# Tuning a minibinder against nitrogen regulatory protein P-II

The target is nitrogen regulatory protein P-II from Bacillota.

Target sequence: MNIRAYIIWTHSKEWRAIKLLVLILKKVQRMDDIIKQLAEAGVKGGTILDGTGMAKSLVNMEELPIFDMLKALLADEEKEACKVMLFVLKQDQVQDAKTAIKEVIGDLTAPNTGIMFTVPIDDIEGLRG

Starting binder: SEEEEIKRIRKEIMALLPGHGPNARIIVRQIIKSIKSEKEARRFKEQLAEMIREGRLRDFNNH

A model of the two together, with the target as the first chain:
Amino acid sequence: MNIRAYIIWTHSKEWRAIKLLVLILKKVQRMDDIIKQLAEAGVKGGTILDGTGMAKSLVNMEELPIFDMLKALLADEEKEACKVMLFVLKQDQVQDAKTAIKEVIGDLTAPNTGIMFTVPIDDIEGLRG
Amino acid sequence: SEEEEIKRIRKEIMALLPGHGPNARIIVRQIIKSIKSEKEARRFKEQLAEMIREGRLRDFNNH
């Protein structure tokens, strides 16, 4: 295997990787703008969880890696309304999705903006809905 | 057996989602794959049913 073939092979596997992009949005009034900007970047859909009361529903799901992360974040947000937006993305869509979100709400280091991170998804079933 | 009961509960969990799009079903299916005990499967089913009844889980596709 030559170096160029190895590089192409590793990039192809990374582009097929599926990620869950999680956005805990505190600027809830910007949600519709985020959805519009994501659609323009090729992200056609996702799932929204309302944050009010969510932490109580999730706190005891300790065996799930995704829920461990969501439980910790939602516990910090249980006093305020927020939206948990979830996107099932190919790895090659992740940066464009992050860029689209930041175009609406800016760099997430500002206070009361939100938190954004990705987690891997190993095994995908149920693509038809 | 506990494994058979978990499989049955997983089917019941997925049956809560017919009005939801493919992203929600993918996310929930990933979550339930990591549930290893009957107790946690029943607890997750109850929590998910509550979220759906309260309108706290929604999709945002073009329909």
């Amino acid at each position: 295997m030559n170096i160029r073939a190895y590089i192409i092979w590793t990039h192809s596997k990374e582009w097929r990787a599926i990620k869950l992009l999680v956005l805990i949005l505190k600027k809830v009034q910007r949600m519709d703008d985020i959805i519009k900007q994501l659609a323009e970047a090729g992200v056609k859909g996702g799932t929204i969880l309302d944050g009010t009361g969510m932490a109580k529903s999730l706190v005891n799901m300790e065996e799930l890696p995704i829920f461990d992360m969501l439980k910790a974040l939602l516990a910090d947000e249980e006093k305020e309304a927020c939206k948990v937006m979830l996107f099932v993305l190919k790895q090659d869509q992740v940066q464009d999705a992050k860029t689209a979100i930041k175009e609406v709400i800016g760099d997430l280091t500002a206070p009361n903006t939100g938190i954004m991170f990705t987690v891997p998804i190993d095994d995908i079933e149920g693509l038809r809905g | 057996s506990e494994e058979e009961e978990i499989k049955r509960i997983r089917k019941e969990i997925m049956a809560l989602l017919p009005g939801h799009g493919p992203n929600a079903r993918i996310i929930v299916r990933q979550i339930i794959k990591s549930i290893k005990s009957e107790k946690e499967a029943r607890r997750f089913k109850e929590q998910l049913a509550e979220m759906i009844r309260e309108g706290r889980l929604r999709d945002f596709n073009n329909h």

All structures and binding effects described here are computed predictions rather than measurements.

## Helix 3 and the edge strand

The first mutant, F44L/R56F, ranks worse than the starting design. Binder F44 originally rests against target M61 and F67, while R56, in the loop before the binder's strand, pairs its backbone with target D50. The model cannot place the mutant reliably, so I can only suggest that leucine fills the greasy patch less well, or that phenylalanine is a poor neighbour for an aspartate.

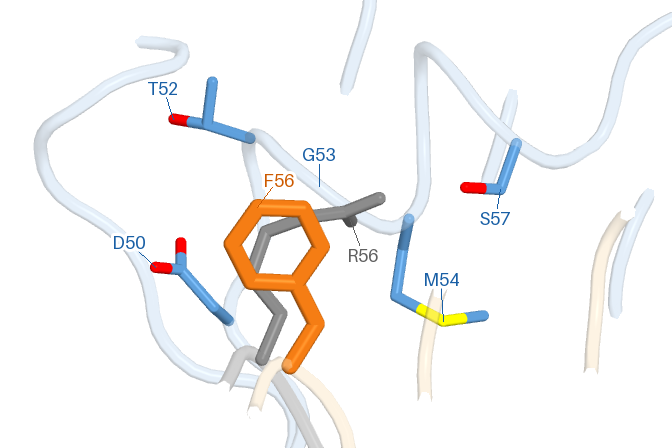
R56F near target D50, T52 and M54, with the old side chain gray, the new one orange and target residues blue. Dashes in these pictures mark polar contacts in a single prediction; only those that persist from model to model count as bonds in the text.

With R25Y/R58K/D59N, predicted affinity is lower than at the start. Binder R25 has no steady partner, but R58 pairs its backbone with target I48 and forms a salt bridge to D50, and binder D59 hydrogen-bonds to target T47. Both strand changes look conservative, though asparagine does remove a charge. With no dependable pose, the cause stays open.

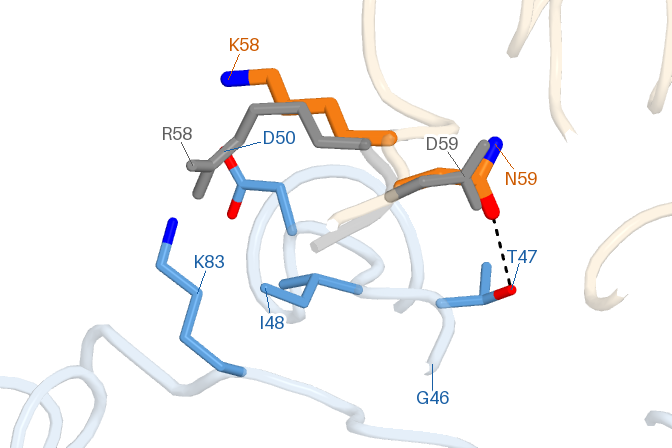
R58K and D59N near target T47, I48, D50 and K83.

R58L/D59S is also less likely to bind than the starting design, by the model. Leucine cannot form the salt bridge to target D50, and serine may be too short to reach target T47. That is inference from chemistry, since the placement is again uncertain.

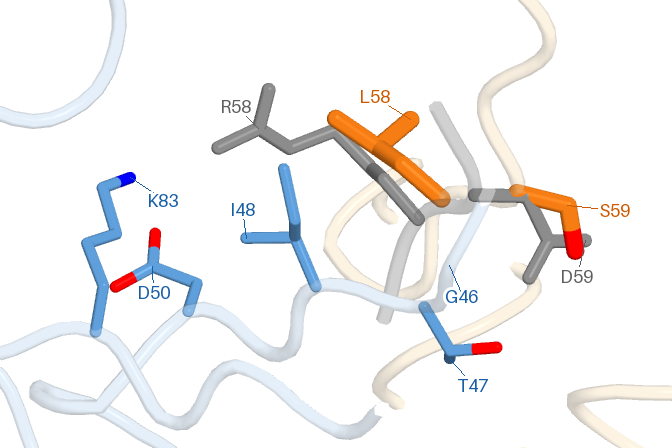
R58L and D59S alongside target T47, I48 and D50.

P22E/Q47F/R56K ranks far better and becomes the current lead. Binder Q47, on helix 3, only grazes target S57, whereas F47 lies against M54, S57, L58 and M61. An aromatic ring among methionines and leucine is a plausible source of the gain, though it is not tested alone. Binder position 22 stays peripheral, and K56 keeps the backbone bond to target D50. Binder N23 and R43 gain hydrogen bonds to the target backbone, while R58 loses its salt bridge, which therefore looks dispensable.

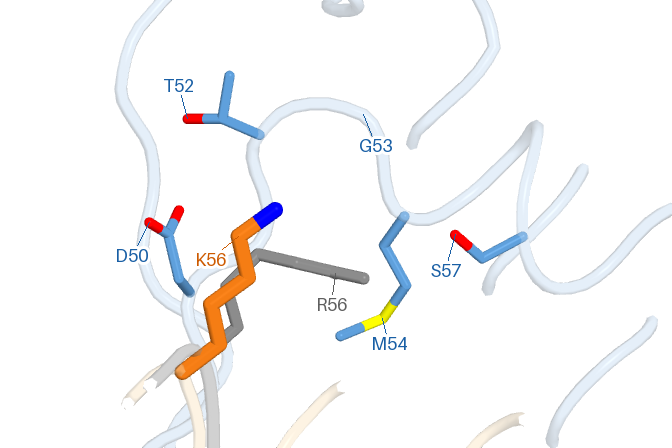
R56K beside target D50, T52 and M54.

For E22P/E40L/R43W, predicted affinity is much lower than the current lead's. Binder E40 and R43 had been hydrogen-bonding to the backbone of a target loop, E40 at E62 and E63, and R43 at N60. Leucine offers no side-chain hydrogen bond, and tryptophan lacks arginine's flexible reach. Those losses could matter, but the model finds no convincing arrangement to check them against.

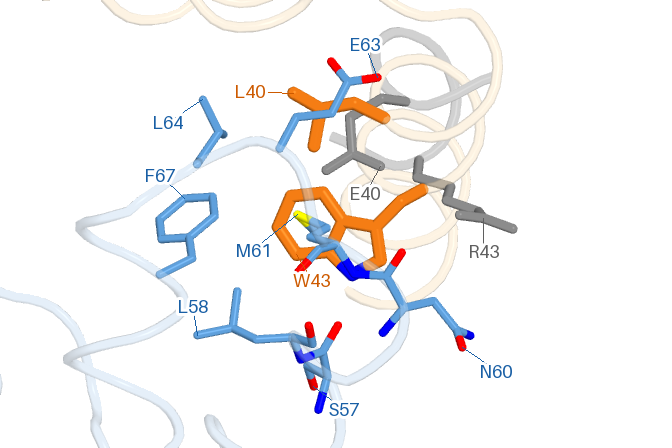
E40L and R43W, laid onto the earlier design's pose, near target N60, M61 and E63.

E22L/I35V/F47Y is far inferior by the score. Binder L22 remains at the margin, and V35 touches target L64 just as I35 did. Y47 keeps target S57, L58 and M61 but loses M54, so its hydroxyl may fit this mostly nonpolar site poorly. New hydrogen bonds from binder S34 and S37 to target E63 do not make up the difference.

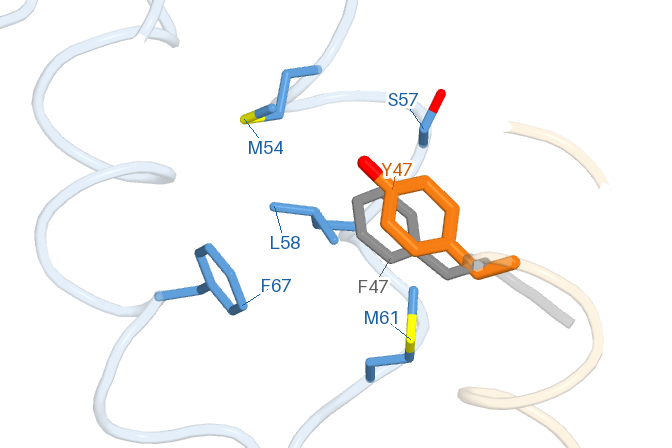
F47Y among target M54, S57, L58 and M61.

L57M/N61E ranks better, and both changes are carried into the current lead. On the binder's strand, M57 covers target T47 and L49 as leucine did, and position 61 only brushes target K44 and G45 before and after. The contacts do not explain the gain. Methionine's flexibility or glutamate's attraction to the nearby lysine might contribute.

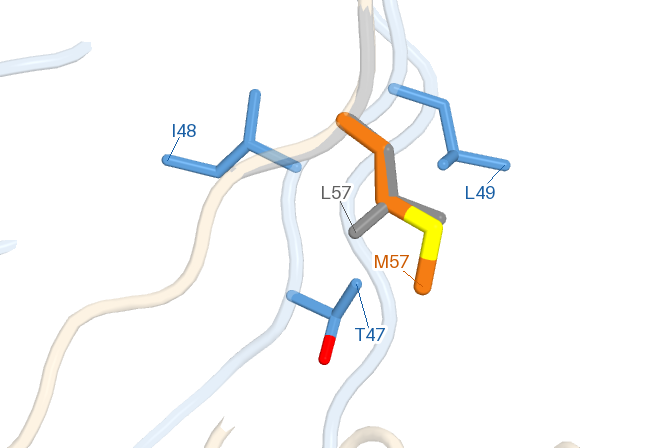
L57M against target T47, I48 and L49.

## Helix 2 and the loops flanking the strand

I26V/E40N leaves predicted affinity about the same, so the current lead stays. On binder helix 2, the smaller V26 retains target V88 but lets go of L127. Binder N40 keeps the hydrogen bond to the backbone of target E62, giving up contact with M61 but also removing a charge repulsion. The changes may each be mild, or they may cancel.

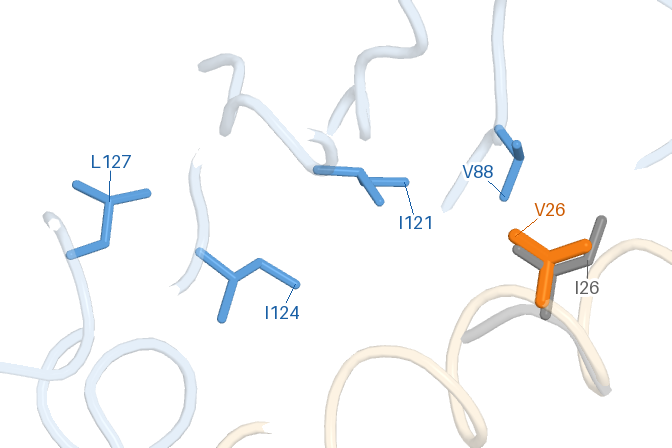
I26V near target V88, I124 and L127.

By the model, I26L/K56I is much less likely to bind. Both new side chains actually reach more of the target: L26 adds target I124, and I56 adds target L49 and G53 while keeping the backbone bond to D50. Binder R43 slips off target N60, but the contacts hardly account for so large a drop. Touching more residues need not mean a better fit.

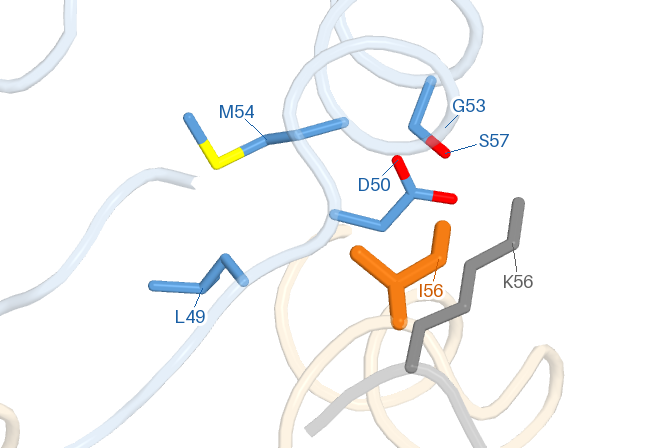
K56I beside target L49, D50 and G53.

F47Q/K56R, which restores two starting residues, ranks far worse. The pose shifts, and binder Q47 ends up against target A75, away from the M54 to M61 patch. Binder R56 still pairs with target D50 but now sits near the like charge of K79. Binder I35, R43 and F44 also lose contacts, suggesting that the ring at 47 helps hold this whole side in place.

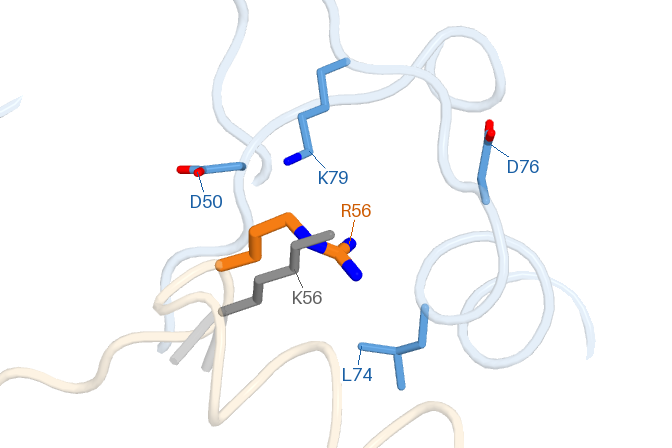
K56R with target D50, D76 and K79.

Predicted affinity is much lower for M57W/F60N/N62V. Binder W57 meets the same target T47 and L49 as methionine. N60 keeps the strand's backbone bond to target G46 but loses the ring's contacts with G45, G46 and F87. Binder V62 gives up target A39 and the hydrogen bond to the V43 backbone. Strand pairing survives, so I suspect the side chains lost at 60 and 62.

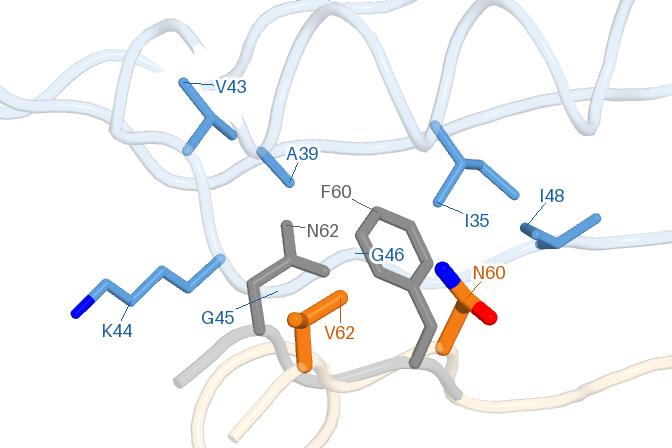
F60N and N62V near target I35, A39, V43, K44 and G46.

## Helix 3 and its neighbouring contacts

F47Q/N62K is far inferior to the current lead by the score. Binder Q47 merely skims target S57, and although binder F44 and I31 pick up parts of the vacated patch, contacts with target N60 and L64 disappear. Binder K62 retains only its backbone bond to target K44. Either change could be costly, since each strips away side-chain contacts.

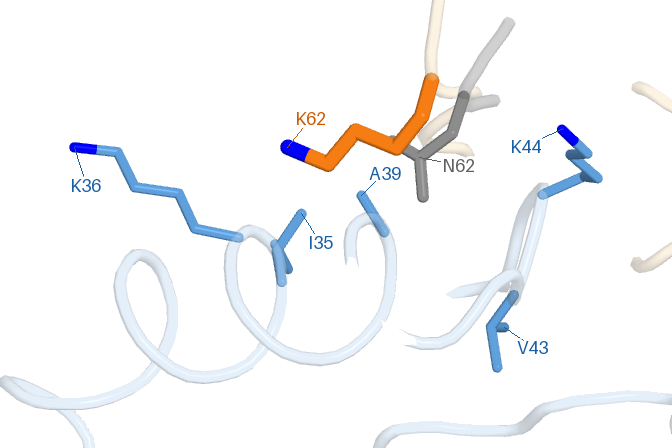
N62K near target A39, V43 and K44.

The F47T/E61M mutant ranks much worse. Binder position 61 stays at the fringe, while the short, polar T47 scarcely reaches target M54 and S57. Binder M51 gains contact with target M54, but I35, R43 and F44 lose target L64, N60 and F67, respectively. The likeliest reading is that threonine cannot fill the ring's space.

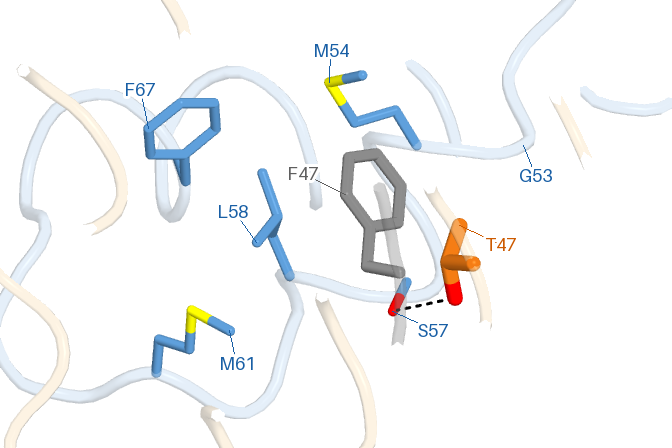
F47T facing target M54, S57, L58 and M61.

With K33I/F47R, predicted affinity is far lower. Binder I33 cannot replace the lysine's hydrogen bond to the backbone of target D123. The pose shifts, leaving binder R47 loosely beside target L74, A75 and D76. A charged side chain probably suits the original patch poorly, though helix 2 loses a contact at the same time.

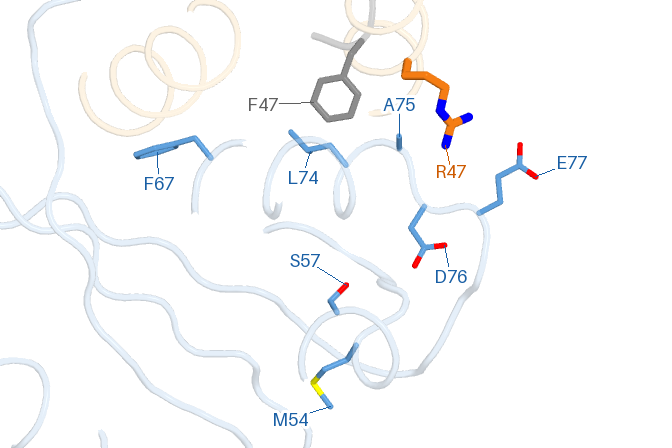
F47R with target M54, S57, L74, A75 and D76.

E22Q/N23K/F47M is much less likely to bind, by the model. In the current lead, binder E22 touches target L127, and N23 nestles against target G45, G46 and V88, hydrogen-bonding to T47 and the backbones of L86 and V88. Lysine would struggle to copy that compact network. No trustworthy pose emerges, so this says little about methionine at 47 by itself.

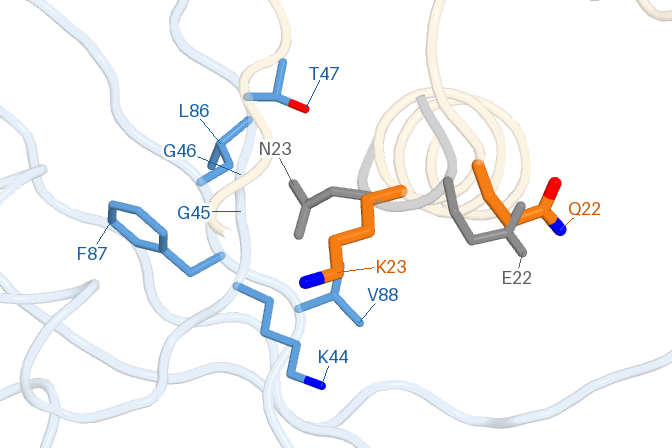
N23K and E22Q near target G46, T47, L86 and V88.

## Helix 2 and the target's hydrophobic face

Q30F/E40Q is superior by the score and becomes the current lead. Binder Q30 touches only target I121, while F30 spans I66, V119 and I121, a nonpolar cluster well suited to a ring. Binder Q40 keeps the bond to the backbone of target E62 without the charge repulsion, and F44 takes over target L64 from binder I35. The ring may matter more, since E40N removed the same charge in a mutant with no net gain.

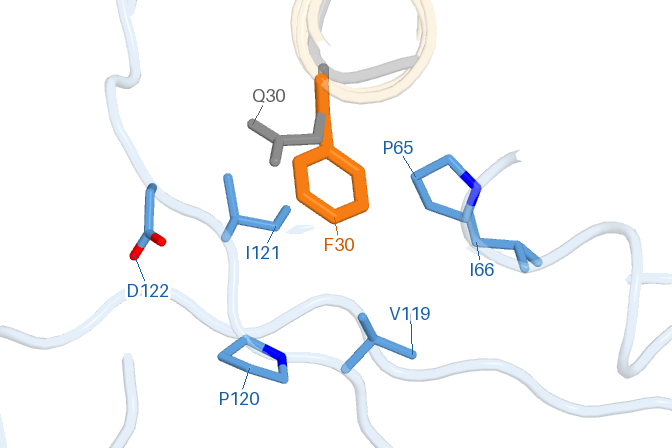
Q30F against target I66, V119 and I121.

I27M/D59T ranks far worse. Binder I27 sits among target L20, L86 and V88, but M27 keeps only L86 and leans toward T47. Binder T59 touches target T47 without the aspartate's hydrogen bond. Binder N23 also loses its bonds to the backbones of target L86 and V88, so these changes seem to disturb a shared, closely fitted site.

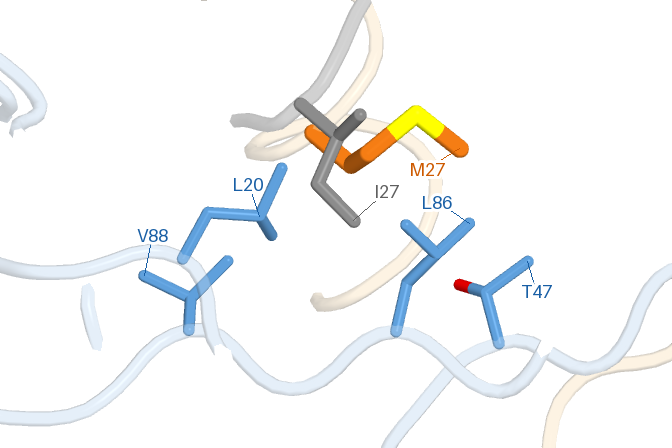
I27M among target L20, T47, L86 and V88.

Predicted affinity is much lower with F30Q/Q40E/F47R. Binder Q30 falls back to target I121 alone, and E40 approaches the like charge of target E63. Binder R47 hydrogen-bonds to target S57 but abandons M54, L58, M61 and F67. A polar contact apparently cannot repay the loss of both rings.

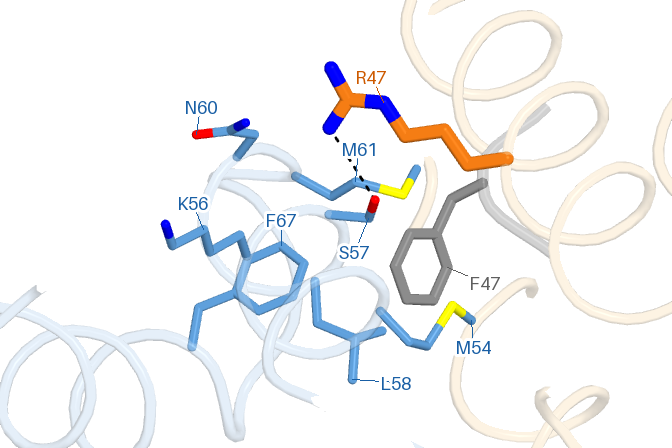
F47R near target M54, S57, L58, M61 and F67.

N23L/M57L is far inferior by the score. Binder L23 still fits against target G45, G46 and V88, but all the asparagine's hydrogen bonds vanish, as does the bond from binder A24's backbone to target T47. Position 57 keeps its partners, and leucine there was compatible with an earlier lead, so lost hydrogen bonding is the more probable cause.

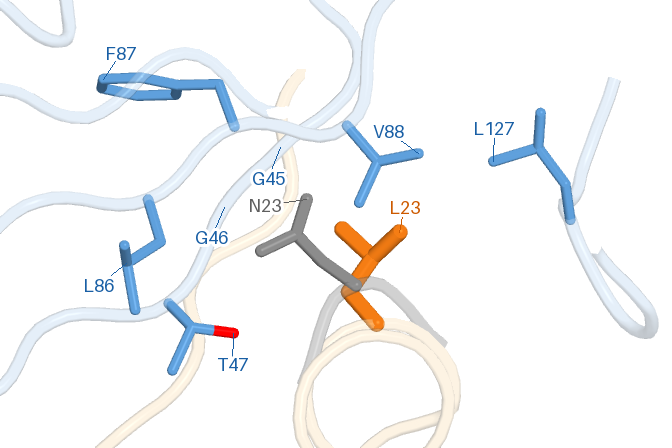
N23L beside target G46, T47, L86 and V88.

## What the target wants from a binder

The best design overall carries P22E/Q30F/E40Q/Q47F/R56K/L57M/N61E. It ranks far better than the start, and its modelled interface is confident.

Final binder: SEEEEIKRIRKEIMALLPGHGENARIIVRFIIKSIKSEKQARRFKEFLAEMIREGKMRDFENH

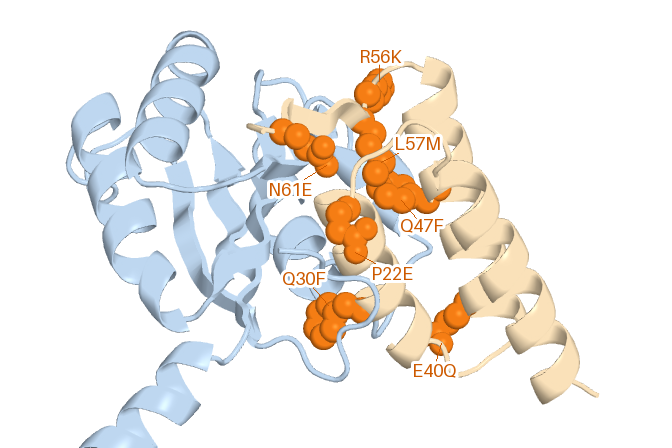
The final complex, with the target pale blue, the binder pale orange and side chains that differ from the start as orange spheres.

Every mutant combines changes, so preferences at single positions are inferences. The predictions favor phenylalanine at binder 47, against target M54, L58, M61 and F67, with F44 alongside. Every mutant that replaces F47 ranks far worse, even one using tyrosine. They also favor F30 over target I66, V119 and I121, branched I27 against target L20, L86 and V88, and F60 against target I35, I48 and F87.

Among the polar positions, the predictions favor binder N23, hydrogen-bonded to target T47 and the nearby backbone, and a binder strand paired with target G46, I48 and D50. That strand is best supported by K56, M57, D59 and N62. Near the target's acidic loop, a neutral amide suits binder 40, with R43 reaching target N60.

The things to avoid are small or charged replacements for the rings, nonpolar replacements for the hydrogen-bonding side chains, and extra bulk added simply to touch more of the target.